# Reading a nanobody interface on a DUF3291 protein

The surface this nanobody covers includes a helix bearing positive and hydrophobic side chains, a neighboring patch of strands, and nearby loops. It belongs to a DUF3291 domain-containing protein from Chloroflexota. All structures and binding outcomes here are computed predictions, not laboratory measurements.

Target sequence: MVQSVELYEPKPRIHVVTFFSLKRFTQTLAFMGLNMKIYKFARLQPGYYAGGIRGKWWNKQFYTYTVWEDRDAMLAFVNSEPHKKAIHRIMEFAGTGSCFSEFVSDSPPDWEVAETQLLKPTKYFVPSGIGDRRYR

Starting nanobody: QVQLQESGGGLVQAGGSLRLSCAASGSLSDFSSMGWYRQAPGKQRELVAAILDDGDEYYANSVKGRFTISRDNAANTVYLQMNSLKPEDTAVYYCNVQRERGPFRVLTYWGQGTQVTVSS

Predicted complex (target, then binder):
């Protein structure tokens, strides 16, 4: 059976957008490699629907967007051993303002929506200060 | 637009071996990942093994050392060699491939599934 996802099916799904601002520019290659590996692993998980990554490497800013069919699928990924190990390492790179936003949407993923959602993050990994530049 | 044809399932005694095959209607080099999933009655579908376009392989902990994923690019076929089979490996096995077409455009294709039954 062939099933295509070329036509986005409007349906409430779990959207997760993660933003990392790196502590130091010298960490960029190590972070990019690790982040890509986690993202590729996410795409293999049951219940993964869509996603992408974006980098503003000149600003040490990186975004990951994943869409999951339901919360159980998202949690199964989050609680997986490869994800847990990767998160411990990635947190070493996380600079001020690194955060994620989790929300429900029935619309296709969109980077402008992602940036808007990150203005009201679900949680900061590293709390931001006044005048945080990642929001500009 | 990708057709996947699975074969190789069946009934086998515990300790035995089976090889699953998944023939794709397109070149394997076009896929970002190729893999096998399984679903037993009353359970959620789980990743068994996958091979990525960079050659990285992933295996579920329950099958490491017993199962091997491989591919034959000339035959456009993905294989799952299953050795030392256990009754808990009984499930419908599904072939899966993914193709990247751009930002947020990962296309996923599934086969129809092939039954594997391991008797004690």
């Amino acid at each position: 059976m062939v099933q295509s996802v070329e036509l986005y099916e409007p349906k409430p799904r779990i959207h997760v957008v993660t933003f990392f601002s790196l502590k130091r520019f010298t960490q960029t290659l190590a972070f990019m490699g690790l982040n890509m590996k986690i993202y590729k692993f996410a795409r293999l998980q049951p219940g993964y629907y869509a996603g992408g990554i974006r980098g503003k490497w000149w600003n040490k800013q990186f975004y990951t967007y994943t869409v999951w069919e339901d919360r159980d699928a998202m949690l199964a990924f989050v609680n997986s051993e490869p994800h847990k190990k990767a998160i411990h390492r990635i947190m070493e790179f996380a600079g001020t303002g690194s955060c994620f936003s989790e929300f429900v949407s029935d619309s296709p993923p969109d980077w402008e929506v992602a940036e808007t959602q990150l203005l009201k993050p679900t949680k900061y990994f590293v709390p931001s200060g006044i005048g945080d530049r990642r929001y500009r | 637009q990708v057709q996947l044809q699975e074969s190789g399932g069946g009934l086998v005694q515990a300790g035995g071996s089976l090889r699953l095959s998944c023939a794709a209607s397109g070149s394997l080099s076009d896929f970002s990942s190729m893999g096998w999933y399984r679903q037993a009655p009353g359970k959620q579908r789980e990743l068994v093994a996958a091979i990525l376009d960079d050659g990285d392989e992933y295996y579920a902990n329950s099958v490491k050392g017993r199962f091997t994923i491989s591919r034959d690019n000339a035959a456009n076929t993905v294989y799952l060699q299953m050795n030392s089979l256990k009754p808990e490996d009984t499930a419908v096995y599904y072939c899966n491939v993914q193709r990247e077409r751009g930002p947020f455009r990962v296309l996923t294709y599934w086969g129809q599934g092939t039954q594997v039954t391991v008797s004690s």

Numbering is sequential along each chain, with no antibody scheme. Residues belong to the binder unless marked as the target's. Each mutant is made from, and compared with, the reference: the best design so far.

At the start, framework and CDR2 residues surround target L44, while D53 and D54 form salt bridges with target K40. In CDR3, E100 pairs with target R43, and F104 lies against target G51, G52, Y65, P109, D110 and W111.

## D54Y

Does the D54Y mutant gain or lose affinity for the target?

Prediction: It loses a great deal. In CDR2, D54 pairs with target K40, whereas the mutant cannot be placed reliably on the target. A bulky, neutral ring probably substitutes poorly for a small acid beside lysine. D54 stays.

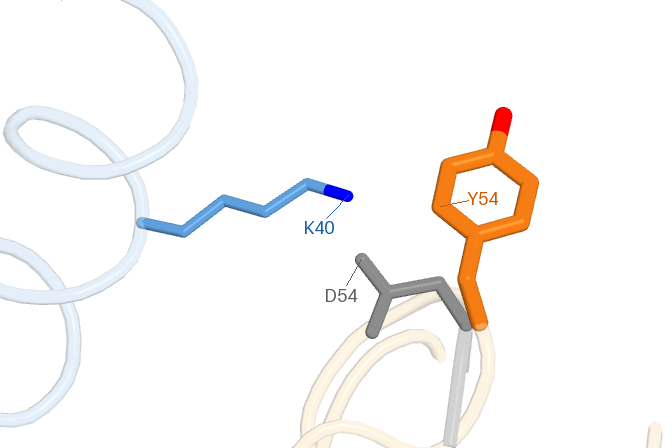
D54Y laid onto the reference pose near target K40, with the old side chain gray, the new one orange and target residues blue. Dashes in these pictures mark polar contacts in a single prediction; the discussion ignores those that don't recur across predictions.

## S32T and D54S

A colleague thinks the S32T, D54S mutant binds more poorly than the reference. Is that so?

Prediction: Yes, it binds more poorly, and is dropped. S32 in CDR1 only grazes target R43, while D54 offers target K40 a charge that serine lacks. Losing that charge may be the cause, but the mutant's placement is uncertain and the swaps are not separated.

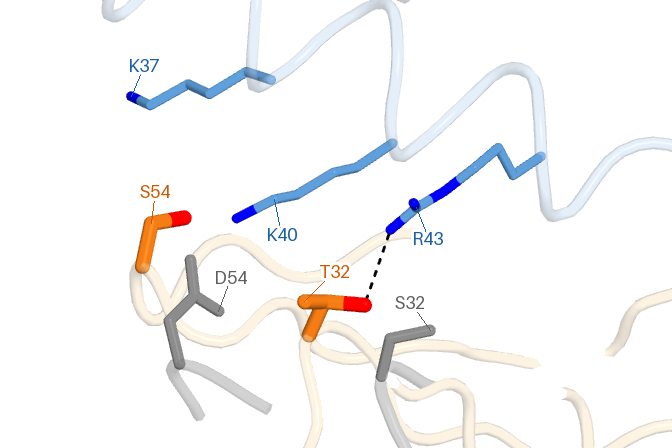
S32T and D54S with target K37, K40 and R43.

## L52F and D54Q

Should L52F with D54Q be considered a downgrade?

Prediction: Yes, a large one, so the reference stands. L52 in CDR2 rests against target K40 and L44, and the mutant has no dependable binding geometry. Phenylalanine may crowd the helix, and neutral glutamine cannot keep D54's salt bridge.

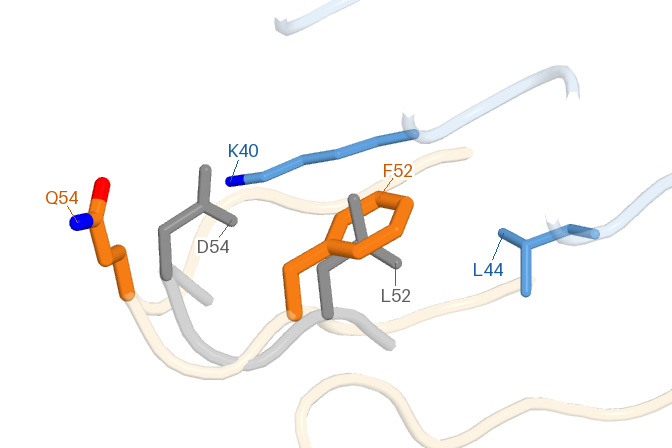
L52F and D54Q with target K40 and L44.

## A50W

Does A50W raise or lower affinity?

Prediction: It lowers affinity sharply. The binder's A50, in CDR2, sets its methyl group against target L44. With tryptophan no convincing complex emerges, suggesting too little room for a double ring. Alanine stays.

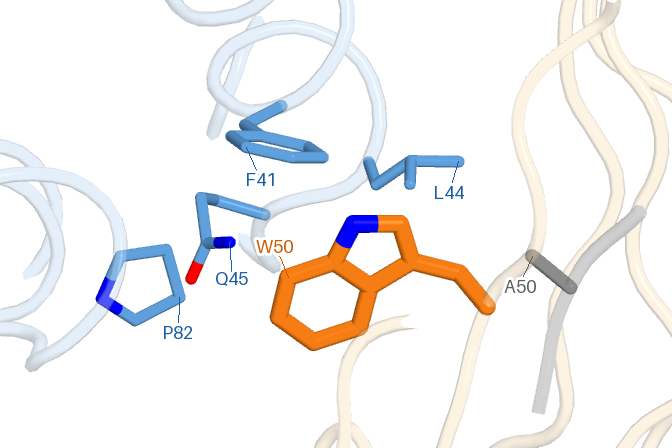
A50W with target F41, L44, Q45 and P82.

## F104Y and T108V

Is it true that F104Y with T108V weakens binding?

Prediction: Yes, and neither CDR3 swap is kept. F104 occupies the patch around target G51, Y65 and W111, while T108 merely brushes target S4. Burying tyrosine's hydroxyl could be costly, but the mutant's contacts are too uncertain to confirm this.

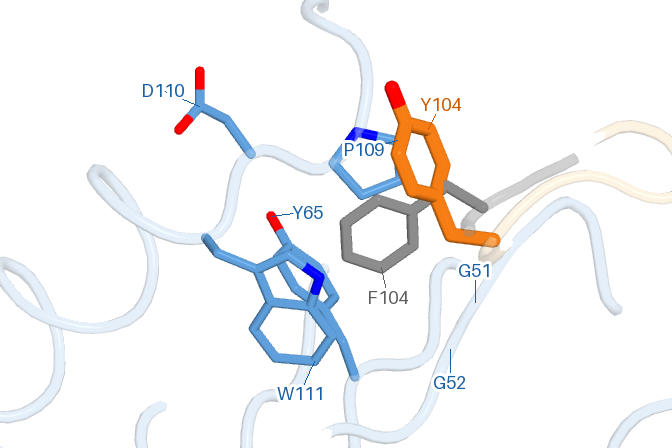
F104Y with target G51, G52, Y65, P109, D110 and W111.

## L52P and E100D

Is the L52P, E100D mutant a step down from the reference?

Prediction: Yes, a steep one, and it is discarded. L52 touches target K40 and L44, and E100 pairs with target R43; the mutant has no reliable placement. Proline may distort the CDR2 backbone, while aspartate shortens the acid's reach from CDR3.

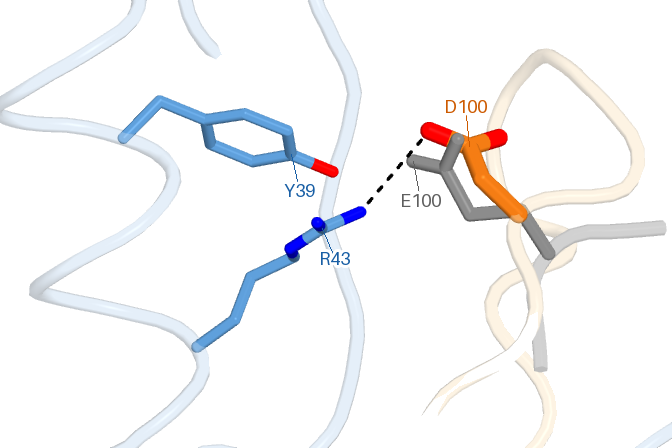
E100D with target Y39 and R43.

## V106Y and T108R

Does the V106Y, T108R mutant gain or lose affinity?

Prediction: It gains affinity and becomes the reference. In CDR3, V106 hardly reaches target Y39 and R43, and T108 skims target S4. Now Y106 lies against target R43, and R108 against target Y48. Longer side chains plausibly close gaps, though neither swap can be credited alone.

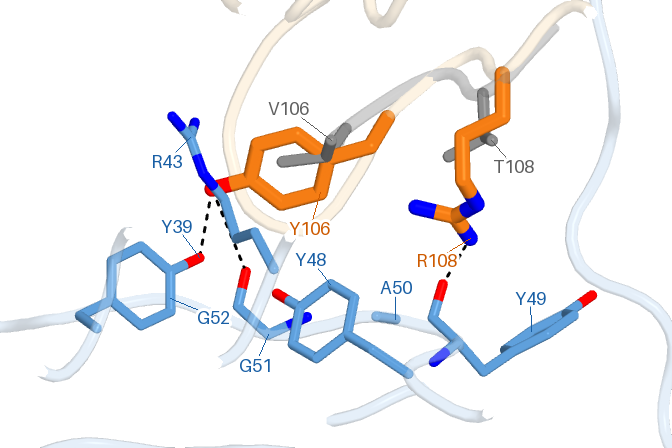
V106Y and T108R with target Y39, R43 and Y48 through G52.

## Y58M and R105A

A colleague expects poorer binding from Y58M with R105A. Do you agree?

Prediction: Binding is indeed poorer, so both are dropped. In CDR2, M58 keeps tyrosine's contacts with target F41 and L44 and adds target K40. In CDR3, A105 loses arginine's faint touch on target V5 and L7. A flexible chain may cover the helix less well than a ring, or the lost arginine may matter.

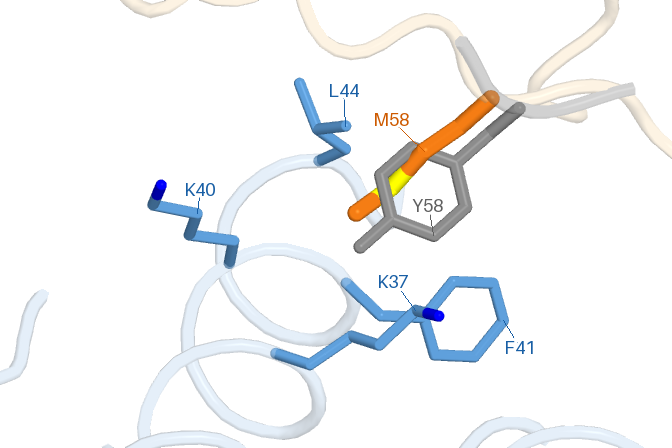
Y58M with target K37, K40, F41 and L44.

## Y58L and Q98W

Should Y58L with Q98W count as a downgrade?

Prediction: Yes, a severe one, and the reference holds. Y58 leans on target F41 and L44, and Q98 in CDR3 hydrogen-bonds to the backbone of target R43. The mutant cannot be positioned with confidence. Tryptophan may trade that bond for crowding, while leucine removes an aromatic face.

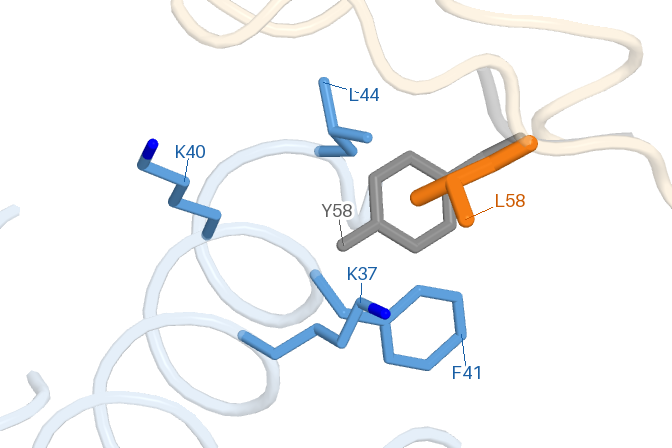
Y58L laid onto the reference pose, with target K37, K40, F41 and L44.

## D54G and Y109F

Does affinity rise or fall with D54G and Y109F?

Prediction: It falls, and neither swap is kept. In CDR3, F109 meets target Q3 and S4, where tyrosine has no lasting contact, and elsewhere D53 gains a salt bridge to target R43. However, G54 gives up the bridge to target K40, and framework Y37 leaves target P46. Those losses, or glycine's flexibility, may outweigh the gains.

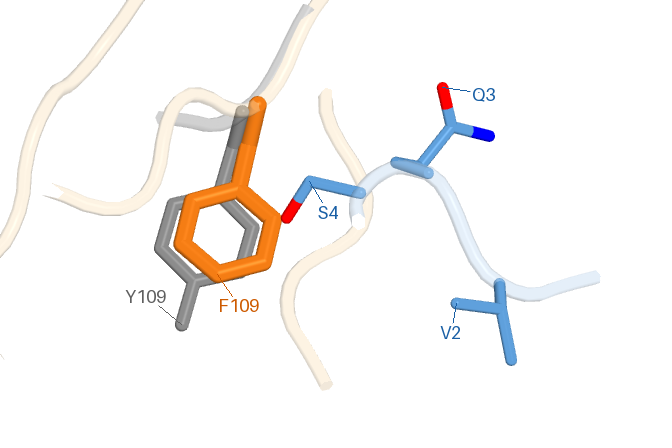
Y109F with target V2, Q3 and S4.

## S32D and P103E

Is it true that the S32D, P103E mutant binds more poorly?

Prediction: No, it binds more strongly and becomes the reference. D32 turns serine's glancing contact with target R43 into a salt bridge. In CDR3, where P103 has no consistent partner, E103 pairs with target R54 and both touches and hydrogen-bonds to target W111. Each acid suits a positive neighbor, so either could supply the gain.

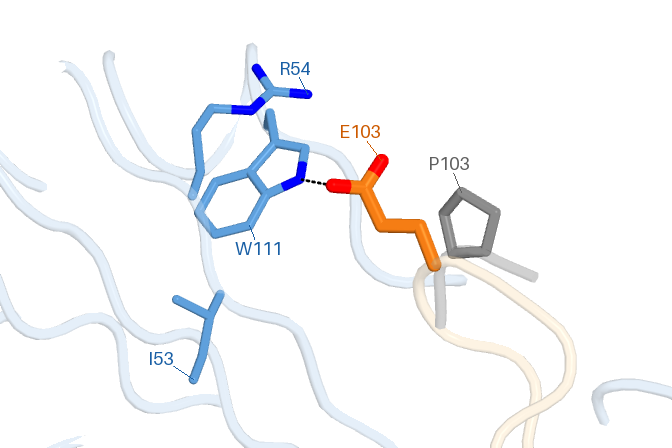
P103E with target I53, R54 and W111.

## S33L

Is S33L a downgrade from the reference?

Prediction: No, an upgrade, and it is carried forward. S33 in CDR1 scarcely reaches target L44, whereas leucine nestles against target K40, R43 and L44. F104 also picks up target V5. Covering the helix's hydrocarbon surface, including the lysine and arginine stems, apparently outweighs the costs: L52 and Y58 leave target L44, and D54 loses its bridge to target K40.

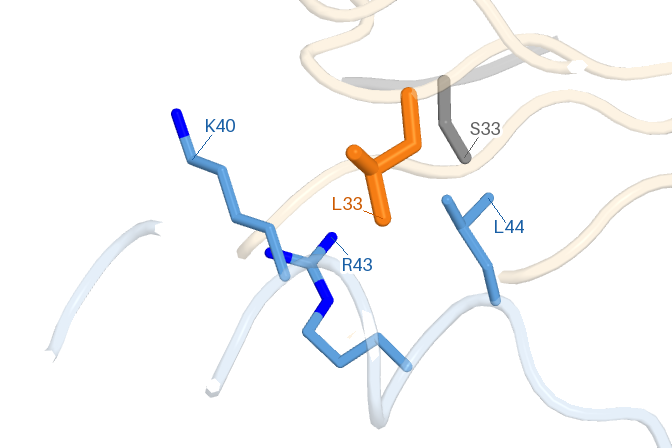
S33L with target K40, R43 and L44.

## Y58F and E100D

Does the Y58F, E100D mutant gain or lose affinity?

Prediction: Neither; affinity is about the same, and the reference stays. Y58 touches target F41 and P82, while F58 touches target K37, F41 and L44. The shorter D100 loses the salt bridge and only grazes target Y39 and R43. F104 also leaves target V5, and R105 loses a bridge to target E6. The hydroxyl and these bridges may be dispensable here, or opposing effects may cancel.

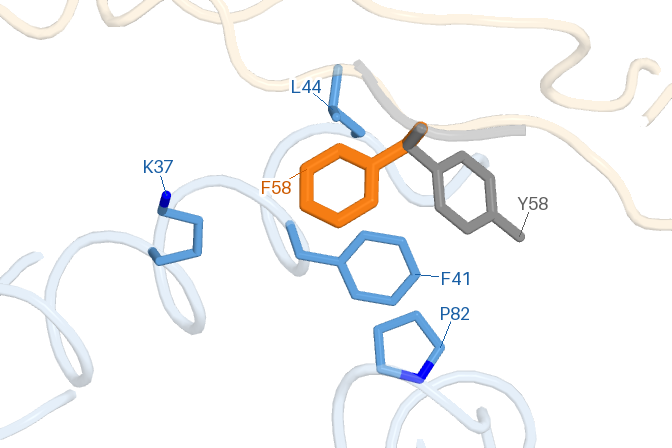
Y58F with target K37, F41, L44 and P82.

## D56T and R105Q

A colleague suspects that D56T with R105Q weakens binding. Does it?

Prediction: No, binding is comparable, and the reference is unchanged. In CDR2, T56 replaces a salt bridge to target K37 with a hydrogen bond. Q105 loses arginine's hold on target V5 and E6, while Y37 stops packing against target L44 and F104 against target V5. Compensation may come from E103 regaining its bonds to target R54 and W111, and from L107 meeting target E6.

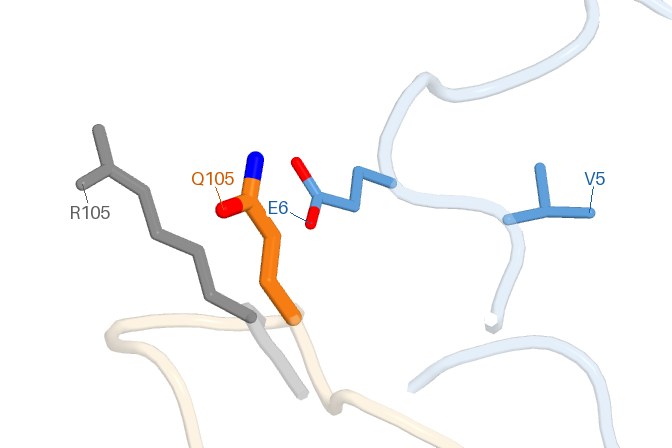
R105Q with target V5 and E6.

## Y106W

Should Y106W be considered a downgrade?

Prediction: No, essentially a lateral move, so tyrosine stays. In this reference, Y106 lies along target Y48, Y49 and A50, hydrogen-bonding to the backbone of target Y49. Tryptophan still touches target A50 but bonds to target Y39 and the backbone of target G51. E103 engages target R54 and W111, while F104 leaves target V5. The site seems to accept either hydrogen-bonding aromatic.

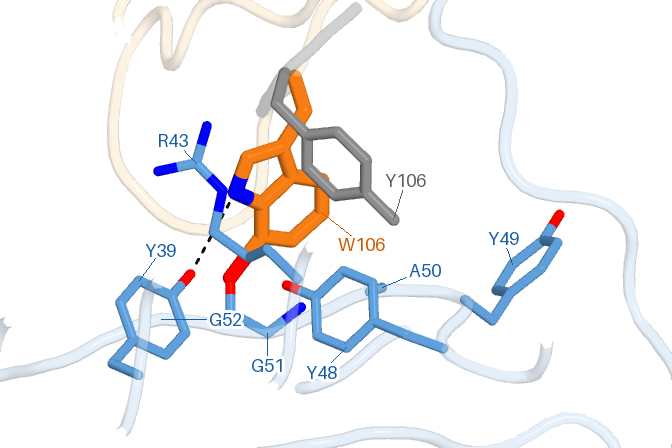
Y106W with target Y39, R43 and Y48 through G52.

## L52V and Y58R

Do L52V and Y58R together raise or lower affinity?

Prediction: They lower it and are dropped. V52 touches target K40 as leucine does, while R58 keeps target F41 but loses target P82. Replacing a ring with a positive charge beside a lysine-bearing helix is a plausible cause, though valine may contribute.

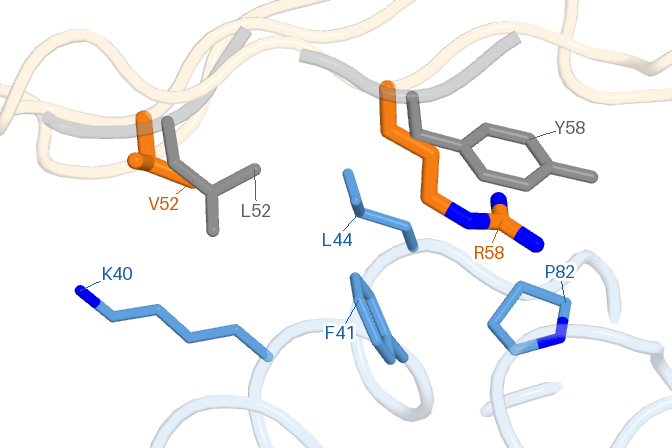
Y58R and L52V with target K40, F41, L44 and P82.

## F104W and R108I

Is it true that F104W with R108I binds more poorly than the reference?

Prediction: Yes, so neither is kept. W104 covers much the same patch as phenylalanine, exchanging target V5 for target D110. I108 loses arginine's hydrogen bond to target Q3 and its contact with target Y48, making a backbone hydrogen bond with target S4 instead. E103 gains a bond to target W111, and Y109 shifts from target V2 to target Q3. These exchanges do not clearly explain the decline.

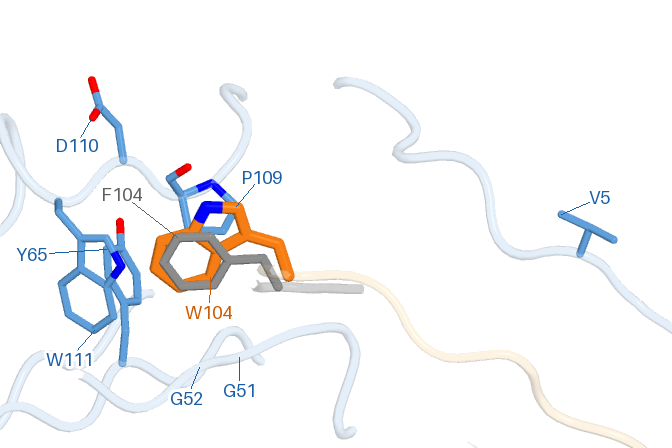
F104W with target V5, G51, G52, Y65, P109, D110 and W111.

## What this target wants from a binder

The best design carries S32D, S33L, P103E, V106Y and T108R. It has a confidently modelled interface and is predicted to bind far better than the starting nanobody.

Best design: QVQLQESGGGLVQAGGSLRLSCAASGSLSDFDLMGWYRQAPGKQRELVAAILDDGDEYYANSVKGRFTISRDNAANTVYLQMNSLKPEDTAVYYCNVQRERGEFRYLRYWGQGTQVTVSS

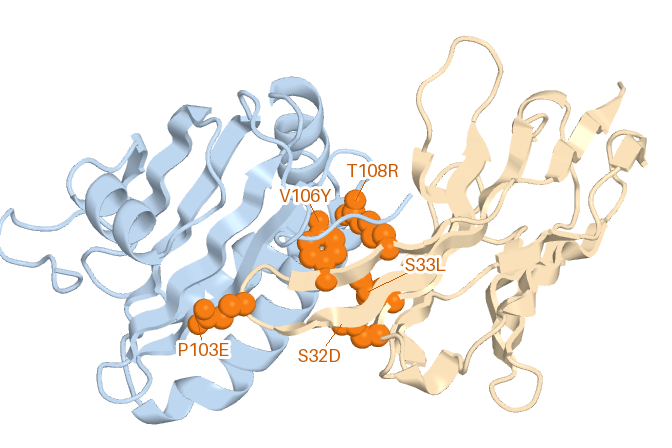
The whole final complex, with the target pale blue, the binder pale orange and side chains that differ from the start as orange spheres.

Along the target helix, the predictions favor a hydrophobic center edged with acids. L33, the only gain traced to a single swap, joins Y37 and a small A50 around target L44, with L52 beside target K40 and an aromatic ring at position 58 against target F41. D32 and E100 pair with target R43, D53 with target K40, and D56 with target K37. Y37 and Q98 hydrogen-bond to the target's backbone.

Across the strands and loops, they favor phenylalanine at 104, tyrosine or tryptophan at 106, and arginine at 108. An acid at 103 suits target R54, although its contacts come and go and are not steady in the best design.

The predictions argue most directly against tryptophan at 50 and tyrosine at 54. Every mutant that replaces D54 fares worse, even though the best design lacks its salt bridge. Replacing L52 or F104, removing the ring at 58, and putting tryptophan at 98 also look unfavorable, with the caution that each is seen only alongside another swap.